Student: Which surface of the target, a DUF3077 domain-containing protein from Gammaproteobacteria, does this minibinder cover?

Target: METEEAVNEHSGKPMTDETKTTPGVTYFYQGEGQTHPLFRIAEGIPCRSAREQASELMGYARDLSLTGLMDGDQQMLWASHYFAAMAKALLDDAELGLLR

Starting binder: MEEEDLEEIFEKLFKKDEKKNKKLLIAVAEIMEIIDVDVEEEFEDSSEFKEFVELVVEFQEAVIDWLKNGDEESEEELKKKVKKFIEFVKKLKK

In silico complex, binder last:
Amino acid sequence: METEEAVNEHSGKPMTDETKTTPGVTYFYQGEGQTHPLFRIAEGIPCRSAREQASELMGYARDLSLTGLMDGDQQMLWASHYFAAMAKALLDDAELGLLR
Amino acid sequence: MEEEDLEEIFEKLFKKDEKKNKKLLIAVAEIMEIIDVDVEEEFEDSSEFKEFVELVVEFQEAVIDWLKNGDEESEEELKKKVKKFIEFVKKLKK
């Protein structure tokens, strides 16, 4: 579609993530004893922001894994997994927002 | 940490050891330390960052299952996730 390319050019080149938002359809994290996910990505998050938040969450996941191992604290390792699952969900939902 | 150290650590984890849970957790932390998780600038496209996050989640799930069960099936699944992760890290660390 030539029209979409023209519209894309008018919207600015490098920041497509800033104009697209999450559709809010990605669910994640099933609690112990639950049959359904506990959380859902909110609709309307700019995809660039979702990616930036995912990056921050992975940094926290790394720090929690290191601290949990040093202290022998398995709950910190579980918390690390929670943050990584959130990051994955943000990226999955943002990817859907980019597809239309 | 260097790539040959990773392989050596993983070989030690899969040998007979009365404290395998602690050694496995150390290996998890070292793998995550190798990859700079402030990765927004280091990945050239979002598909590599997404692949990294997916591999981390899968790896953590395999670690948790292995800590819980410790049987041959969970250990074999963990080995598969570790190998996938190492291969991905080698691609990034060229």
């Amino acid at each position: 579609m030539e029209t979409e390319e023209a519209v894309n050019e008018h919207s600015g080149k490098p920041m497509t993530d800033e104009t697209k938002t999450t559709p809010g359809v990605t669910y994640f994290y099933q609690g112990e004893g639950q049959t359904h996910p506990l959380f859902r990505i909110a609709e309307g998050i700019p995809c660039r922001s979702a990616r930036e938040q995912a990056s921050e969450l992975m940094g926290y996941a790394r720090d929690l894994s290191l601290t949990g191992l040093m202290d022998g604290d398995q709950q910190m390792l579980w918390a690390s997994h929670y943050f990584a699952a959130m990051a994955k969900a943000l990226l999955d939902d943002a990817e859907l927002g980019l597809l239309r | 940490m260097e790539e040959e150290d990773l392989e050596e650590i993983f070989e030690k984890l899969f040998k007979k050891d009365e404290k395998k849970n602690k050694k496995l957790l150390i290996a998890v932390a070292e793998i995550m330390e190798i990859i700079d998780v402030d990765v927004e600038e280091e990945f050239e496209d979002s598909s590599e960052f997404k692949e990294f996050v997916e591999l981390v989640v899968e790896f953590q799930e395999a670690v948790i299952d292995w800590l819980k069960n410790g049987d041959e099936e969970s250990e074999e699944e963990l080995k598969k996730k570790v190998k996938k992760f190492i291969e991905f890290v080698k691609k990034l660390k060229k």

Tutor: A helical face, where the binder's fourth helix lies across target M58, A84, A87 and L91, bordered by H81, K88, D92 and E95. All structures and binding effects here are computed predictions, not measurements.

Student: Is binding preserved in the K22W mutant?

Tutor: Yes, essentially preserved, by prediction. Neither lysine nor tryptophan at this second-helix position touches the target steadily. The starting design remains the incumbent, our best so far.

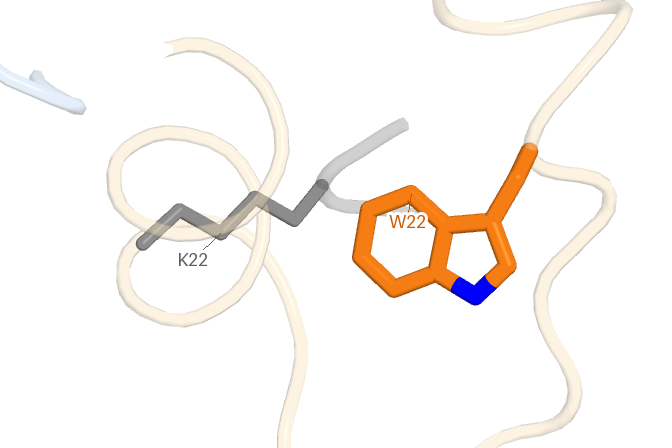
K22W, overlaid on the new pose, with the old side chain gray and the new orange; target residues, blue in close-ups, are too distant to appear. Each close-up shows one of several predicted models, with close polar atoms joined by dashes; the discussion ignores those that don't recur across predictions.

Student: Would E54D mature affinity?

Tutor: No, predicted affinity stays flat. In the fourth helix, glutamate packs against target K88. The shorter aspartate forms a salt bridge with it, but remains near the like-charged D92.

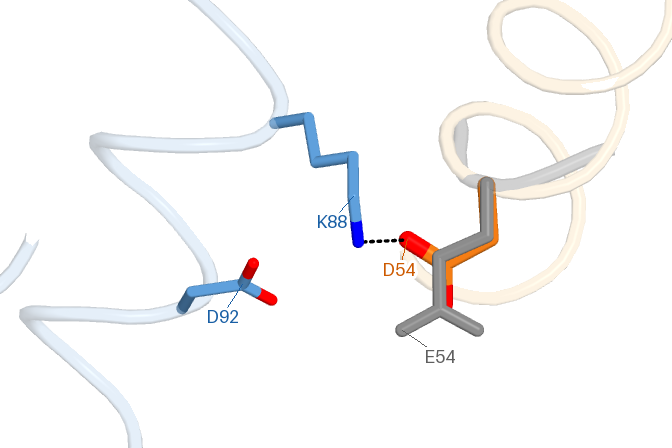
E54D with target K88 and D92.

Student: Does I35M make a better or a worse binder?

Tutor: Neither; it is modelled as comparable. The loop isoleucine grazes target R62, while the longer methionine rests on A61 and R62, to no evident benefit.

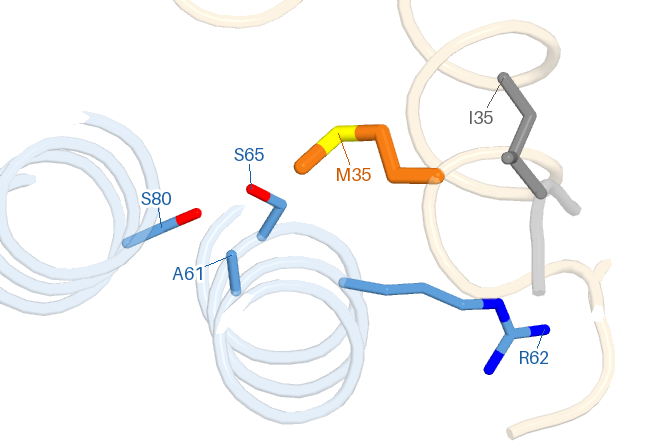
I35M, overlaid on the new pose, with target A61, R62, S65 and S80.

Student: Is A29F an upgrade or a downgrade?

Tutor: A predicted sideways move. The second-helix alanine hardly reaches target L69. Phenylalanine meets L69 and L77, a sensible hydrophobic match that brings no clear gain.

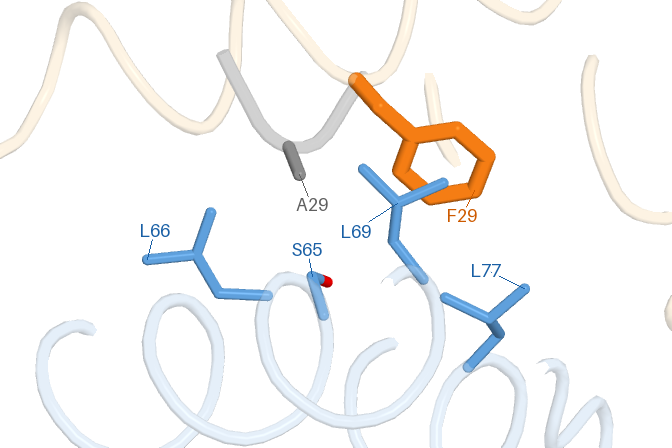
A29F with target S65, L66, L69 and L77.

Student: Is V37P deleterious?

Tutor: No, it is predicted to be advantageous, and joins the incumbent. Neither residue contacts the target steadily, but the pose shifts, and binder E44 gains hydrogen bonds to target S55 and, through a backbone link, R51. Proline may act indirectly by stiffening the third helix's start.

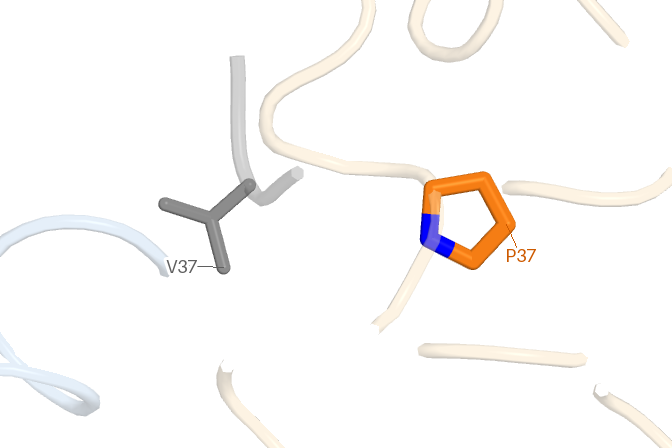
V37P, overlaid on the new pose, with no target residue close enough to draw.

Student: Is binding preserved with E44D and V56L?

Tutor: No, predicted binding falls sharply. The incumbent's loop residue E44 bonds to target R51 and S55, and its fourth-helix V56 touches M58. The mutant has no reliable placement, so shortened reach and added bulk are both suspects.

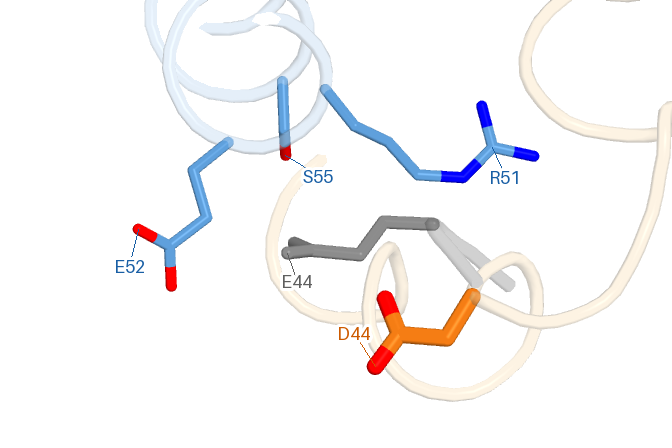
E44D, laid onto the earlier pose, with target R51, E52 and S55.

Student: Would F49N, K50E and K68L together mature affinity?

Tutor: No, they severely erode predicted affinity. All lie in the fourth helix: F49 covers target A54, S55, M58 and L91, K50 pairs with D92 and E95, and K68 with E32. The mutant loses the ring and both positive charges and cannot be docked confidently, leaving the blame unassigned.

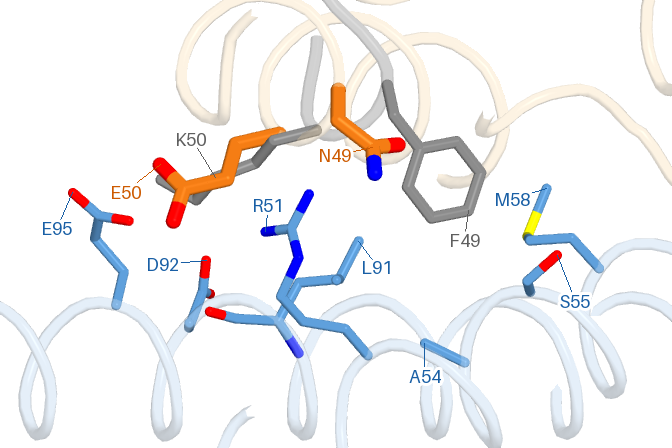
K50E and F49N with target R51, A54, S55, M58, L91, D92 and E95.

Student: Do K50E and I64F make a better or a worse binder?

Tutor: Neither; predicted binding is comparable. Position 50 trades salt bridges with target D92 and E95 for one with R51, while sitting near the like-charged E95. Farther along that helix, phenylalanine adds target L77 to isoleucine's W78 and H81. A gain might be masking a loss.

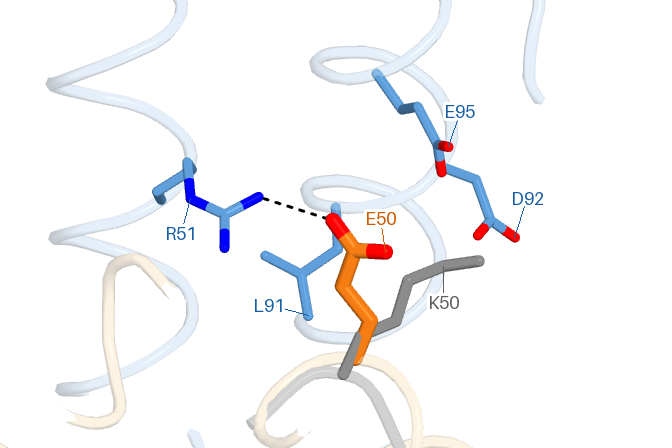
K50E with target R51, L91, D92 and E95.

Student: Is E44L with F49W an upgrade or a downgrade?

Tutor: A predicted downgrade. Leucine still touches target S55, but glutamate's hydrogen bonds disappear. The larger tryptophan keeps S55, M58 and L91 yet loses A54. Either could be responsible.

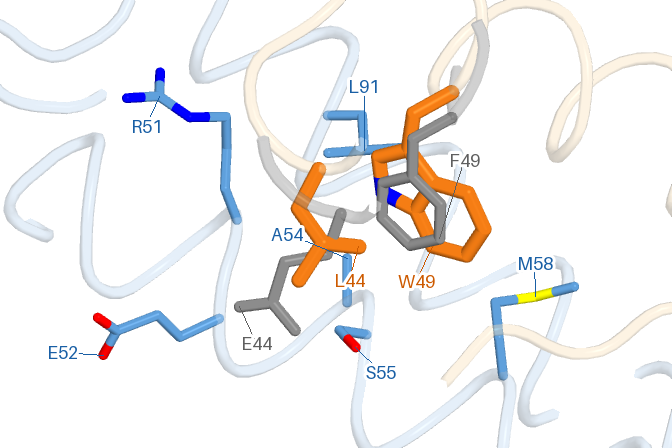
F49W and E44L with target R51, E52, A54, S55, M58 and L91.

Student: Is M32F deleterious?

Tutor: No, it is computed to be neutral. The second-helix methionine has no lasting target contact. The ring leans on target R62, apparently adding little.

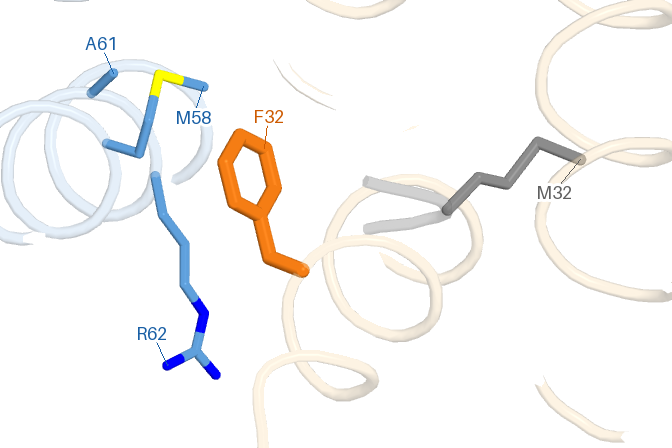
M32F, overlaid on the new pose, with target M58, A61 and R62.

Student: Is binding preserved with F49L?

Tutor: No, it is predicted to drop steeply, with no dependable pose. Leucine is hydrophobic too, so this incumbent seems to rely on the ring's size or shape against target A54, S55, M58 and L91.

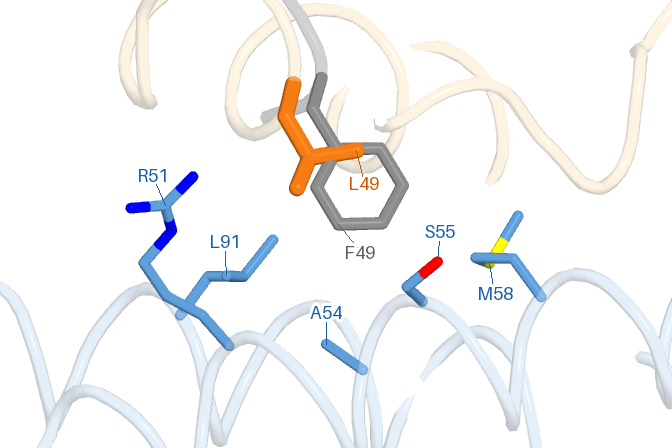
F49L with target R51, A54, S55, M58 and L91.

Student: Would I26R, V39A and F49R mature affinity?

Tutor: No, predicted affinity erodes badly, and the placement becomes uncertain. Arginines replace second-helix I26, which touches target L69, and the F49 ring; third-helix V39 has no steady contact to lose. Charge on those greasy patches may hurt, but the substitutions cannot be separated.

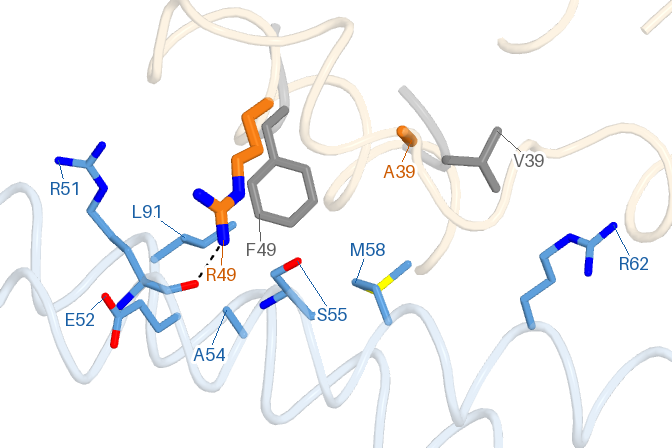
F49R and V39A with target R51, E52, A54, S55, M58, R62 and L91.

Student: Do E44K and V53A make a better or a worse binder?

Tutor: A worse one, by prediction. Lysine touches target S55 without glutamate's hydrogen bonds. In the fourth helix, valine fits among target M58, A87, K88 and L91, whereas alanine reaches only K88. Both losses could contribute.

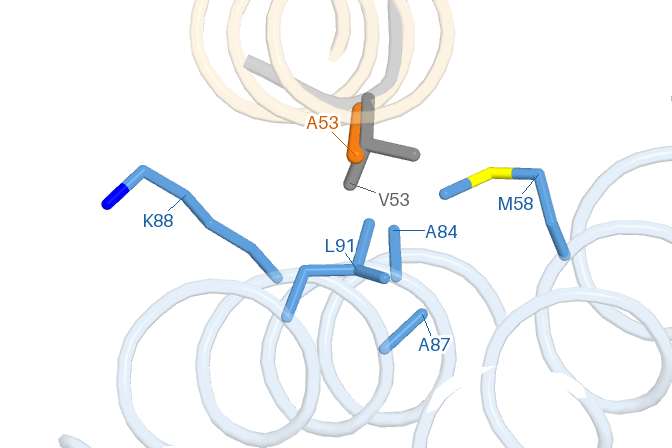
V53A with target M58, A84, A87, K88 and L91.

Student: Is K50Q an upgrade or a downgrade?

Tutor: A modelled downgrade. Glutamine still touches target L91, but salt bridges to D92 and E95 become hydrogen bonds. Charge pairing probably helps here; the tolerated K50E has another partner, R51, and comes with I64F.

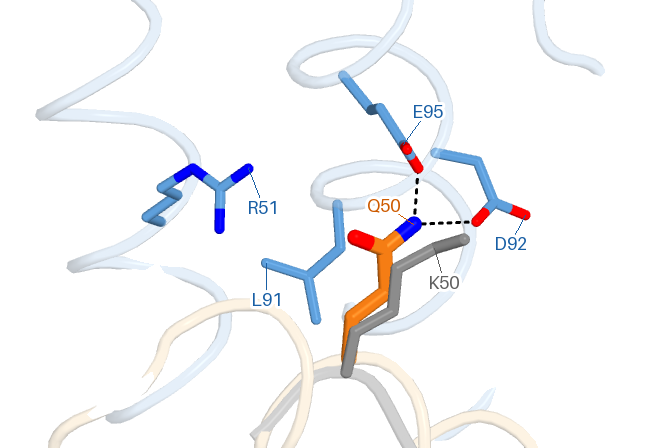
K50Q with target R51, L91, D92 and E95.

Student: Are M32F, S46I and V57I together deleterious?

Tutor: No, they are predicted to be advantageous, and all enter the incumbent. The pose shifts, bringing the previously idle position 32 onto target S65 and L66. In the fourth helix, position 46 exchanges a backbone hydrogen bond to target R51 for packing on L91, A94 and E95, and I57 keeps valine's A84 and K88. Binder E44 loses its hydrogen bonds. Broader hydrophobic coverage may explain the gain, though no single substitution earns the credit.

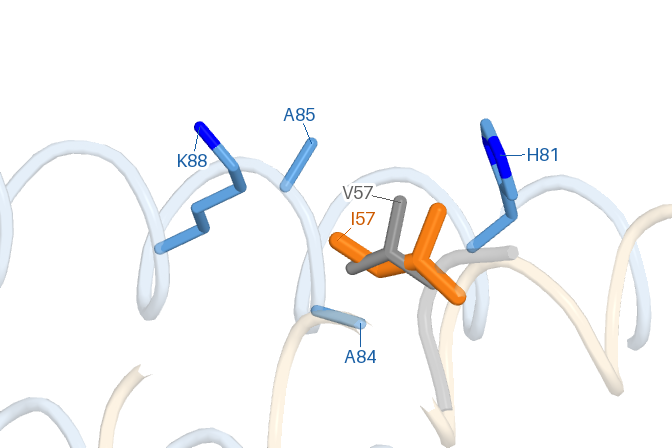
V57I with target H81, A84, A85 and K88.

Student: Is binding preserved with I9T, D38E and F49E?

Tutor: Yes, essentially preserved in the prediction, so the incumbent stays. First-helix position 9 loses target M70. Third-helix position 38, formerly grazing S55, reaches G59 and pairs with R62. Glutamate at 49 gives up A54 and M58 but keeps L91, salt-bridges to R51 and hydrogen-bonds to S55. These polar links, or the newer incumbent's extra packing, may make the ring dispensable.

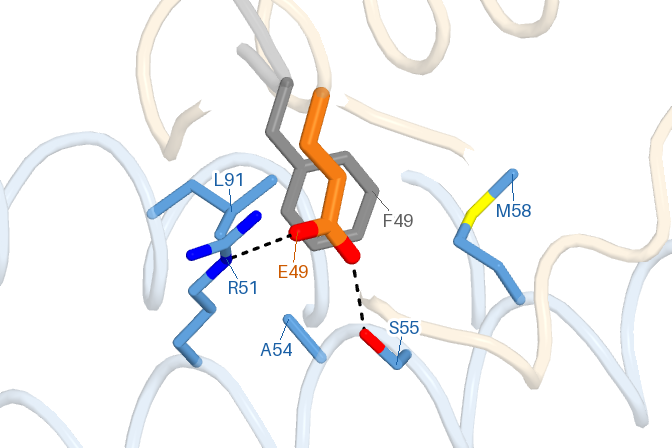
F49E with target R51, A54, S55, M58 and L91.

Student: Would V82M mature affinity?

Tutor: Yes, it matures predicted affinity and is carried forward. Neither residue at this fifth-helix position contacts the target steadily. Binder D45 newly touches target M15, but the contacts offer no clear explanation.

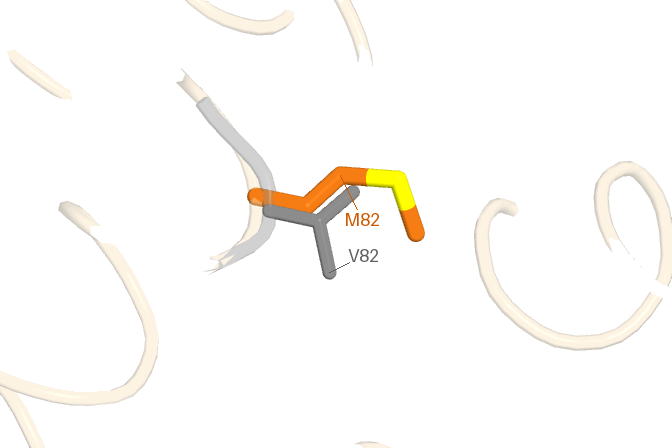
V82M, with no target residue close enough to draw.

Student: Do F43M and I64F make a better or a worse binder?

Tutor: A better one, as modelled, and both are kept. Loop position 43 retains its backbone hydrogen bond to target R51. Position 64 spreads from target W78 alone onto L77, W78 and H81, which suit an aromatic ring. Binder F10 also gains target L69, and S47 bonds to E95. I64F is never tested alone, so the credit stays with the pair.

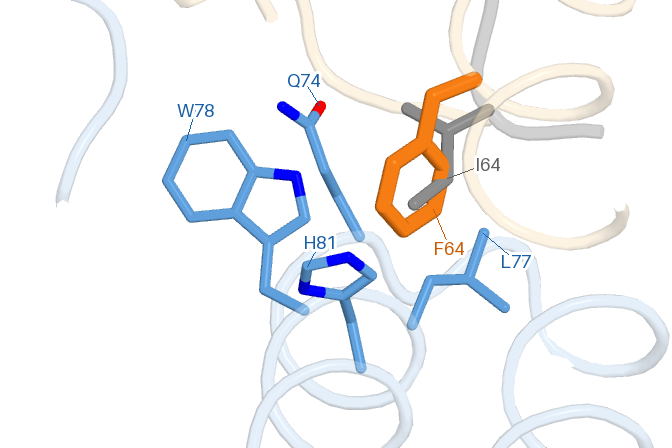
I64F with target Q74, L77, W78 and H81.

Student: Which design is best overall?

Tutor: This last mutant, carrying M32F, V37P, F43M, S46I, V57I, I64F and V82M. It is predicted to bind far better than the start, with a confidently modelled interface.

Final binder: MEEEDLEEIFEKLFKKDEKKNKKLLIAVAEIFEIIDPDVEEEMEDISEFKEFVELVIEFQEAVFDWLKNGDEESEEELKKKMKKFIEFVKKLKK

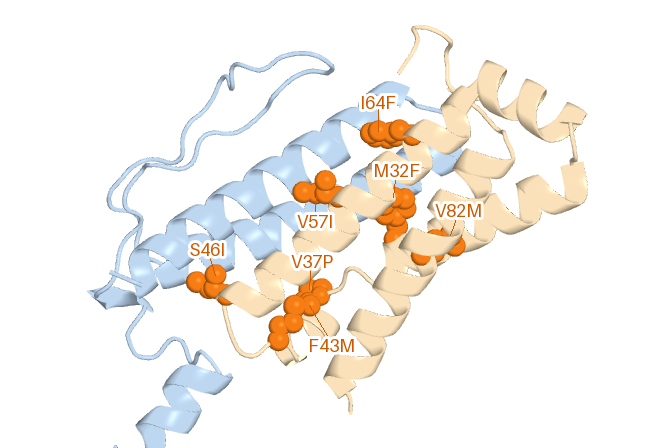
The final complex, target pale blue and binder pale orange, with side chains that differ from the start as orange spheres.

Student: What does this target want from a binder?

Tutor: The predictions favor a hydrophobic stripe along the fourth helix: I46 and F49 around target L91, V53 and V56 on M58, I57 on A84, and F64 against L77, W78 and H81. Binder F32 extends the coverage to target L66 and L69, though it arrives as a gain only alongside other substitutions. At the edges, they favor lysine at 50 facing target D92 and E95, with hydrogen bonding to R51, S55, S80 and H81. Away from direct contact, P37 and M82 each help.

They disfavor leucine at 49 and glutamine at 50. More tentatively, avoid shrinking V53 or replacing F49 without polar partners to compensate. Extra contact alone, as with A29F or I35M, does not ensure better predicted binding.